# Designing a minibinder for a bacterial cysteine hydrolase

The target is a bacterial cysteine hydrolase: MEIEKNSALLVIDIQQEDFLLKGLKVDTLYLIGGLTDVCIHYTAVDAHQHDYHLRVVTDAVAGSSEEAHRYALKAIQYLQRDALITVKDVEDE

The starting design is a 78-residue minibinder: QHLFTLFLDSEERAKRIKKKFEKVAKSVKMEKLSGGRVRLEIIPSVYKFLLTYALIVKENPEDARSASSIPQKFNPQN

Predicted complex (target, then binder):
Amino acid sequence: MEIEKNSALLVIDIQQEDFLLKGLKVDTLYLIGGLTDVCIHYTAVDAHQHDYHLRVVTDAVAGSSEEAHRYALKAIQYLQRDALITVKDVEDE
Amino acid sequence: QHLFTLFLDSEERAKRIKKKFEKVAKSVKMEKLSGGRVRLEIIPSVYKFLLTYALIVKENPEDARSASSIPQKFNPQN
């Protein structure tokens, strides 16, 4: 899978960056960092509500525990079926 | 190549991350900030950045959890 043309990498809370991202015409967010089950999950929900396409890089996010990590990823996938990807899926030339 | 900016909460954490990125990035510059924070400026391909970040998550997840970044638009128009 290629990186989407109007995408951005986000490691922090989307609410502070939404104005900037809309000004740049970004429609897709690649999420990395932590915690999967807290900050990433919250950011994913908020970004979904603001009509962003989500790309959570599952091997580049870290959860509070393996179980919490997996449950949060499932919850995010429920919001957007195609949201979960891996670093390998982002292969770039 | 893209410029990625990471902010870390300690020099020790920043040094560990810098060492991992030096293997794959054209440039890694480190600048100490006030309050013990550190800025890393890293110039790798997007794929190499993500691959290395995933390695950090696997080996030192606390380092990944503490990092923040400036949003980076990926397409070549910016």

All structures and binding outcomes here are computer predictions, not measurements.

## Helix 2 and the C-terminal loop

Upon substituting Tyr47Lys, Tyr53Phe and Phe74Ile in the binder, the complex is predicted to form more readily. In helix 2, Lys47 keeps the tyrosine's contact with target Val87, trades Glu91 for Val90 and Asp92, and hydrogen-bonds to the Val90 backbone. Its positive charge plausibly suits the acidic aspartate. Phe53 sheds a hydroxyl and adds target Ala60 to its contacts with Ile32 and Gly33.

In the C-terminal loop, the smaller Ile74 loses touch with target Leu9 but still lies against Ile3, Ser7, Ala8 and Tyr30, keeping its backbone hydrogen bond to Ser7. No single substitution can take the credit, and all three pass into the template, the design on which further variants are built.

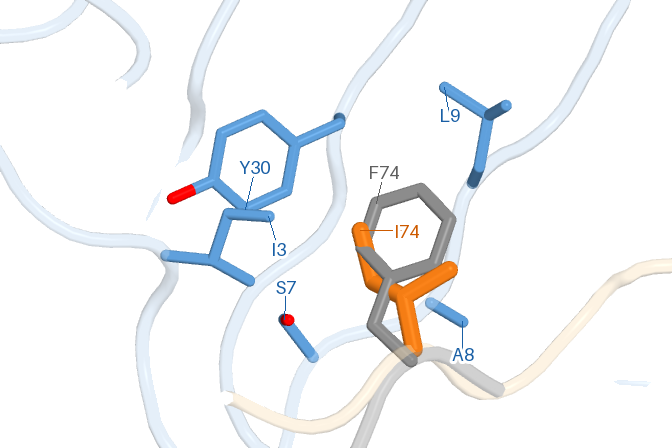
Phe74Ile beside target Ile3, Ser7, Ala8, Leu9 and Tyr30, with the old side chain in gray, the new one in orange and target residues in blue. Only one of the repeated predictions is pictured each time, with dashes for its possible hydrogen bonds; the discussion ignores those that don't recur across predictions.

## Across the binder's helices and first strand

Once Leu6Ile, Val46Met and Arg65Val are introduced, the design becomes a far weaker binder in the prediction, with no reliable placement on the target. In the template, Leu6 in strand 1 only grazes target Val11, Val46 in helix 2 meets Ile3, and Arg65 in helix 3 rests on Leu35. Valine may be too short to replace that arginine, though the other changes could matter as much. The template stays.

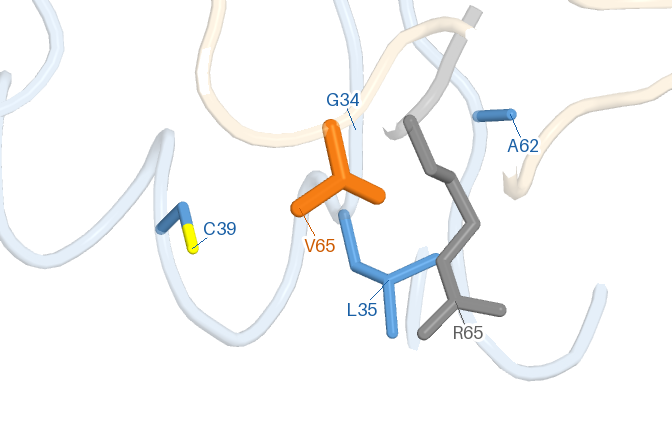
Arg65Val with target Gly34, Leu35, Cys39 and Ala62.

When Lys47Ser and Phe53Asp are modeled, the complex is greatly destabilized and has no dependable structure. Serine probably lacks the reach that lets Lys47 touch target Val87, Val90 and Asp92. Aspartate at 53 would press a charge against the nonpolar Ile32, Gly33 and Ala60, giving up favorable contact with water. Both are dropped.

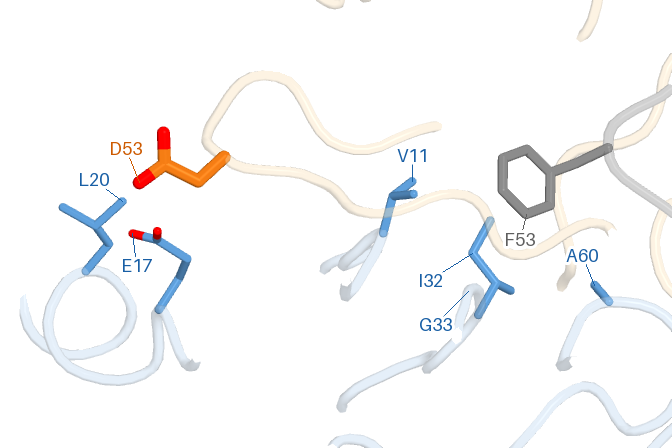
Phe53Asp, laid onto the template's pose, with target Val11, Ile32, Gly33 and Ala60.

Due to Phe53Leu and Arg65Lys, the predicted interaction is severely undermined, and the binder finds no clear position. Both changes look conservative, yet leucine lacks the flat ring that covers target Ile32, Gly33 and Ala60, and lysine lacks the broad guanidinium tip of the arginine beside Leu35. Matching hydrophobicity or charge may not be enough, and the template is retained.

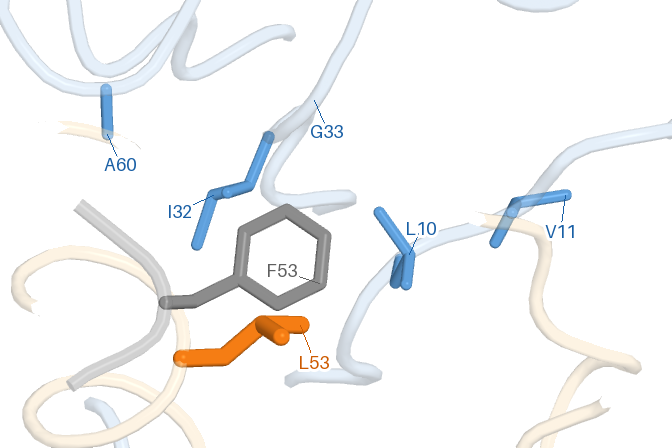
Phe53Leu with target Leu10, Val11, Ile32, Gly33 and Ala60.

Upon substituting Ser45Thr, Ala54Tyr and Ala67Asn, the complex is expected to form much less readily, and no convincing arrangement emerges. Each enlarges a small binder residue: Ser45 hydrogen-bonds to target Asp92, Ala54 sits against Asp59, and Ala67 brushes Val11, Ile12 and Asp13. Crowding is a reasonable guess, especially for the tyrosine, and none is kept.

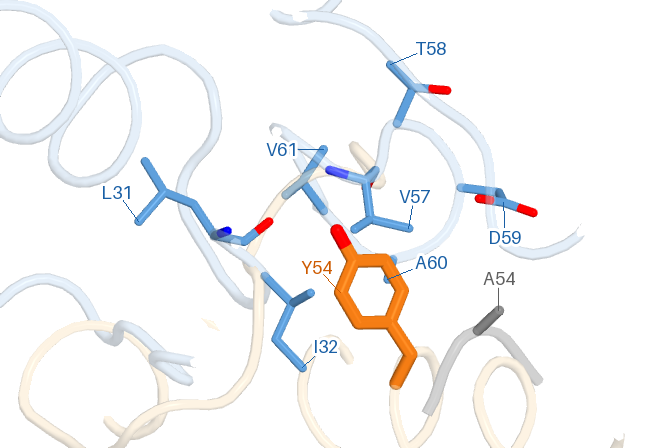
Ala54Tyr, laid onto the template's pose, with target Ile32, Thr58, Asp59, Ala60 and Val61.

## Positions 53, 73 and 74

Once Phe53Tyr, Lys73Phe and Ile74Phe are introduced, the design is predicted to be a weaker binder, though it still docks. Tyr53 touches the same target residues as phenylalanine. Phe73 adds target Leu24 to the lysine's contact with Val26, while Phe74 gains Leu9, loses Ala8 and Tyr30, and keeps the backbone bond to Ser7.

Two of these substitutions restore starting residues, which is consistent with Phe53 or Ile74 being useful, but Lys73Phe clouds the comparison. The template stands.

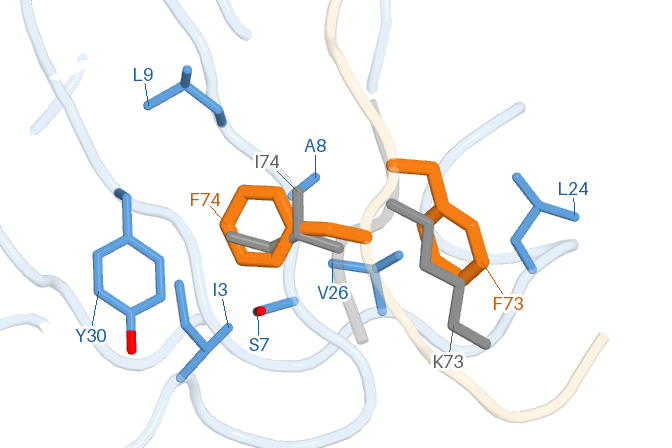
Ile74Phe and Lys73Phe with target Ile3, Ser7, Ala8, Leu9, Leu24, Val26 and Tyr30.

## The target's 59–62 loop and Leu35

When Ala54Lys, Val57Tyr and Arg65His are modeled, the complex is strongly destabilized, leaving the binder's position uncertain. Lysine might seem a natural partner for target Asp59, but the template has only a methyl group there. Tyrosine likewise needs more room than binder Val57, which nestles against target Ala60, Val61 and Ala62, and histidine shortens the reach toward Leu35. Poor fit may outweigh any charge pairing, and the variant is set aside.

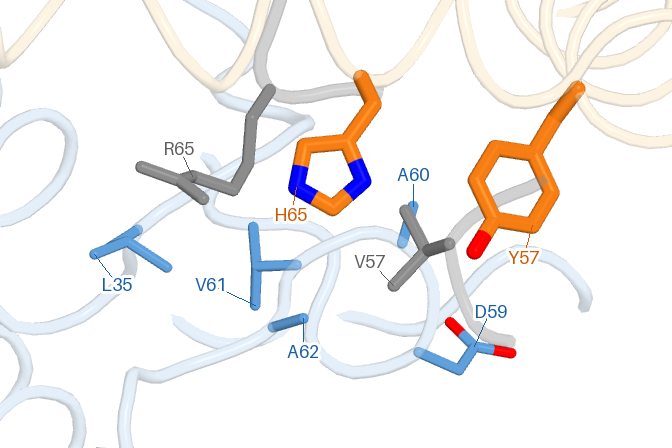
Arg65His and Val57Tyr with target Leu35, Asp59, Ala60, Val61 and Ala62.

## Around target Val87 and Val90

Due to Leu50Ile and Gln77His, the modeled interaction is heavily undermined, and the binder shifts on the target. Leu50 in helix 2 lies against target Ile32, Val87 and Val90; Ile50 keeps only Val90 of these and meets the target's Leu9 and Val57 instead. His77, near the binder's C-terminus, loses the glutamine's contact with target Glu93.

Elsewhere, binder Lys47, Val57 and Lys73 part from target Val87, Ala62 and Val26, respectively. Isoleucine branches closer to the backbone than leucine, which could reseat the helix, but its effect is not isolated. Neither change is carried forward.

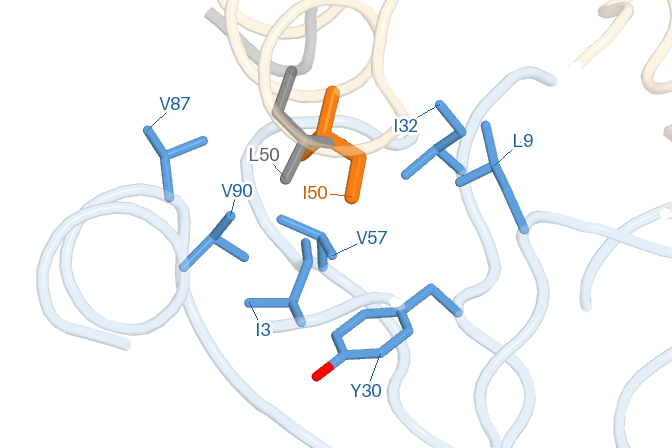
Leu50Ile with the target's Leu9, Ile32, Val57, Val87 and Val90.

Upon substituting Lys47Asn, Ser68Val and Asn78Leu, the complex is predicted to form far less readily, with no trustworthy structure. In the template, loop residue Ser68 only skims target Val11 and Asp13, and Asn78 has no lasting contact. That puts some suspicion on Asn47, which, like serine, is uncharged and shorter than the lysine spanning target Val87 to Asp92. The template is unchanged.

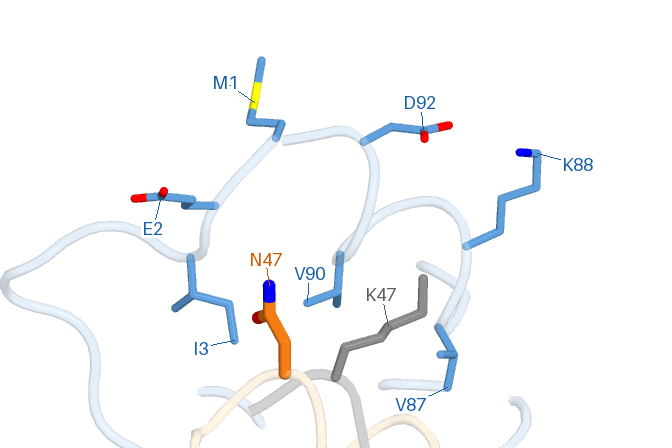
Lys47Asn with target Ile3, Val87, Lys88, Val90 and Asp92.

## Along the target's first strand

Once Phe53His, Ala64Arg and Ser69Trp are introduced, the design is expected to be a much weaker binder, and its docking is unresolved. Histidine brings a more polar ring to the target's Ile32 patch, and arginine adds bulk where Ala64 lightly touches Gly33. Tryptophan replaces a small loop serine that both rests on target Val11 and hydrogen-bonds to its backbone. Any of these could spoil the fit, and all are discarded.

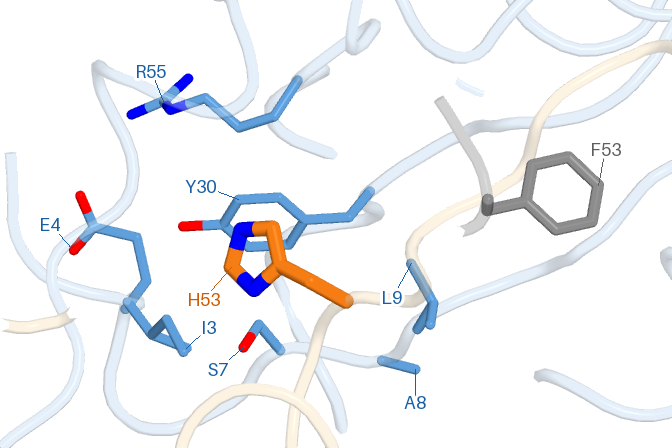
Phe53His, laid onto the template's pose, with target Ile3, Ser7, Ala8, Leu9 and Tyr30.

When Ser68Leu, Lys73Met and Ile74Tyr are modeled, the complex is sharply destabilized and no longer well defined. Leucine enlarges a residue close to target Val11 and Asp13, and methionine removes the charge beside Val26. Tyrosine puts a large, hydroxyl-bearing ring where Ile74 fits among target Ile3, Ser7, Ala8 and Tyr30. Phenylalanine can dock there, so ring size alone seems an incomplete explanation. The template remains.

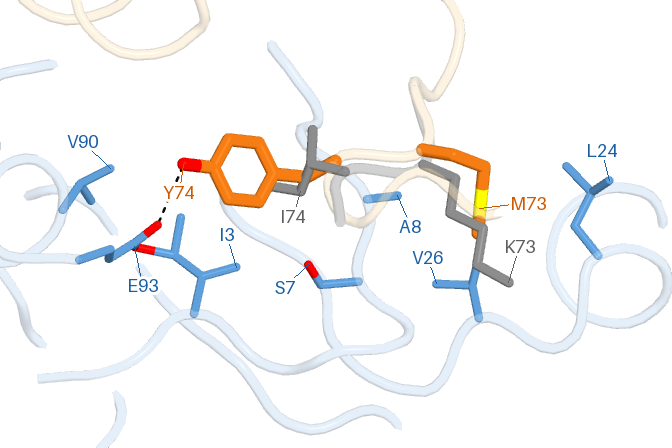
Ile74Tyr and Lys73Met with target Ile3, Ser7, Ala8, Leu24 and Val26.

Due to Phe53Tyr and Gln72Glu, the computed interaction is badly undermined, with no settled binding position. Earlier designs with Tyr53 still dock, which points tentatively to Glu72 or to the combination. However, Gln72 bonds to target Leu9 backbone to backbone, as glutamate also could, so the contacts leave the loss unexplained. Both are left behind.

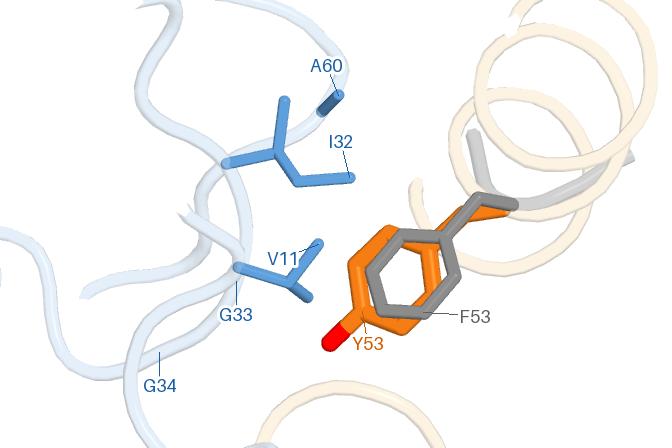
Phe53Tyr with target Val11, Ile32, Gly33, Gly34 and Ala60.

## Helix 2 and its neighbors

Upon substituting Leu6Met, Leu50Met and Ala67Tyr, the complex is predicted to form much less readily, and the binder cannot be placed with confidence. The methionines keep nonpolar character near target Val11 and against Ile32, Val87 and Val90, but replace branched side chains with more flexible ones. Tyr67 may also crowd target residues 11–13, which the alanine only brushes. The template carries on.

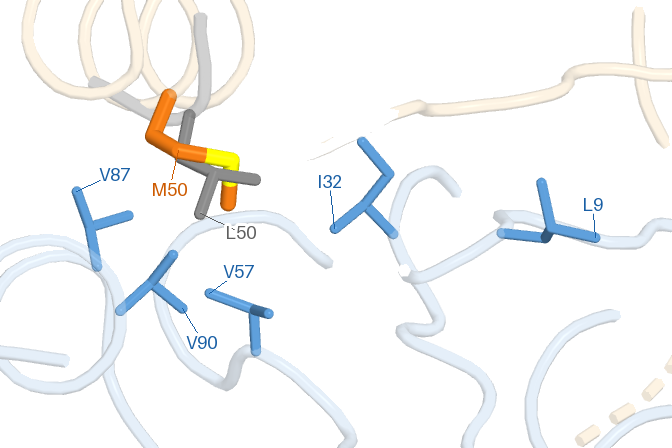
Leu50Met with the target's Leu9, Ile32, Val57, Val87 and Val90.

Once Leu51Glu and Leu55Lys are introduced, the design becomes a far tighter binder in the prediction. Their contacts do not explain it: Glu51 touches target Val87 just as leucine does, and position 55 has no consistent target contact before or after.

Glutamate and lysine four residues apart can form a salt bridge along a helix, so the pair may steady helix 2. Removing peripheral hydrophobic surface might also discourage competing ways of docking. Both ideas are inferences, and the two substitutions enter the template together.

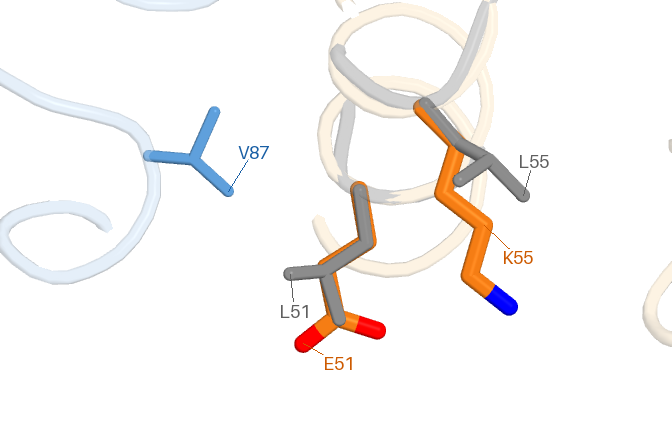
Leu51Glu and Leu55Lys with target Val87.

## Around target Leu9, Leu10 and Ala60

When Phe4Trp, Arg65Leu and Pro71Phe are modeled on this new template, the complex is greatly destabilized. Trp4 in strand 1 loses the phenylalanine's contact with target Leu9, and Phe71 in the loop loses the proline's contacts with Leu10 and Leu21. Leu65 touches target Gly34 and Leu35 but cannot make the hydrogen bond that Arg65 gives the Gly63 backbone in this template.

Binder Leu6 and Phe49 also separate from target Val11, and Leu50 from Leu9. The larger rings may disturb packing along the target's first strand. None of the changes is adopted.

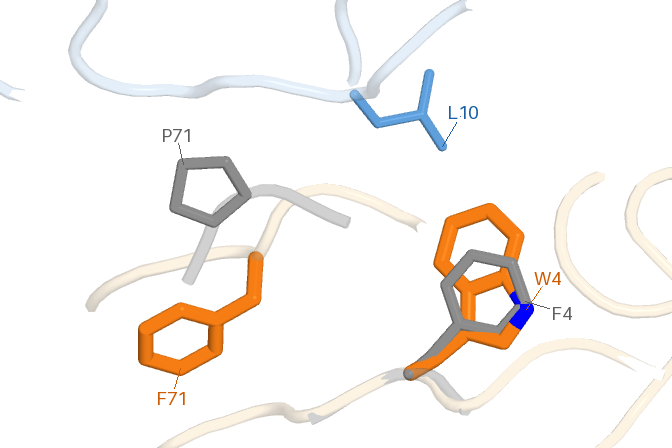
Pro71Phe and Phe4Trp, with the template laid onto the variant's pose, beside target Leu10.

Due to Phe4Leu and Val57Ile, the predicted interaction is deeply undermined, and no credible complex appears. Leucine takes away the ring that meets target Leu9, while isoleucine adds a carbon against Ala60, Val61 and Ala62. Either site may need a closely matched shape, and the template is kept.

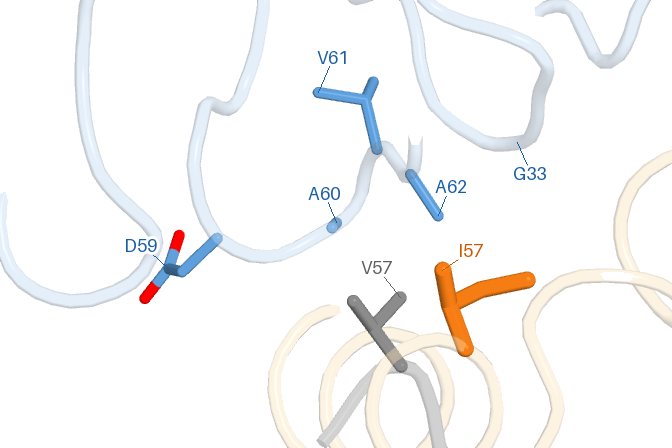
Val57Ile with target Gly33, Asp59, Ala60, Val61 and Ala62.

## The whole interface

The best design overall carries Tyr47Lys, Leu51Glu, Tyr53Phe, Leu55Lys and Phe74Ile. It is predicted to bind far better than the start, with a confidently modeled interface.

Its sequence is: QHLFTLFLDSEERAKRIKKKFEKVAKSVKMEKLSGGRVRLEIIPSVKKFLETFAKIVKENPEDARSASSIPQKINPQN

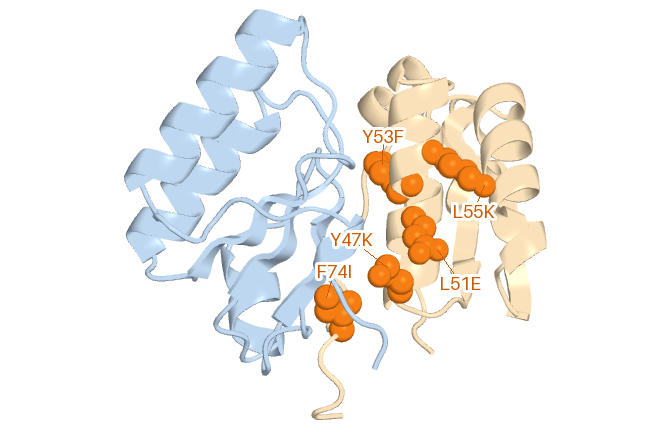
The final complex, with the target in pale blue, the binder in pale orange and side chains that differ from the start as orange spheres.

Since substitutions always come in groups, preferences at single positions are provisional. The predictions favor a nonpolar center, with binder Phe4, Phe49, Leu50 and Phe53 covering target Leu9, Val11 and Ile32, and compact Ala54 and Val57 against target residues 59–62. Long, positively charged side chains suit the flanks: Lys47 near target Val90 and Asp92, and Arg65 near Leu35 and Gly63. The mostly peripheral Glu51 and Lys55 are favored as a charged pair.

In the binder's C-terminal loop, the predictions favor backbone hydrogen bonds from Ser69, Gln72 and Ile74 to target Val11, Leu9 and Ser7, with Pro71 against Leu10 and Leu21 and Ile74 against Ile3 and Tyr30. They argue against shortening 47 or 65, putting polar or charged groups at 53, and adding bulk at 54, 57 or 67–69. Even conservative swaps at 4, 50 and 57 appear only in variants predicted to bind far more weakly, suggesting that this target needs the shape of a side chain to match as well as its chemistry.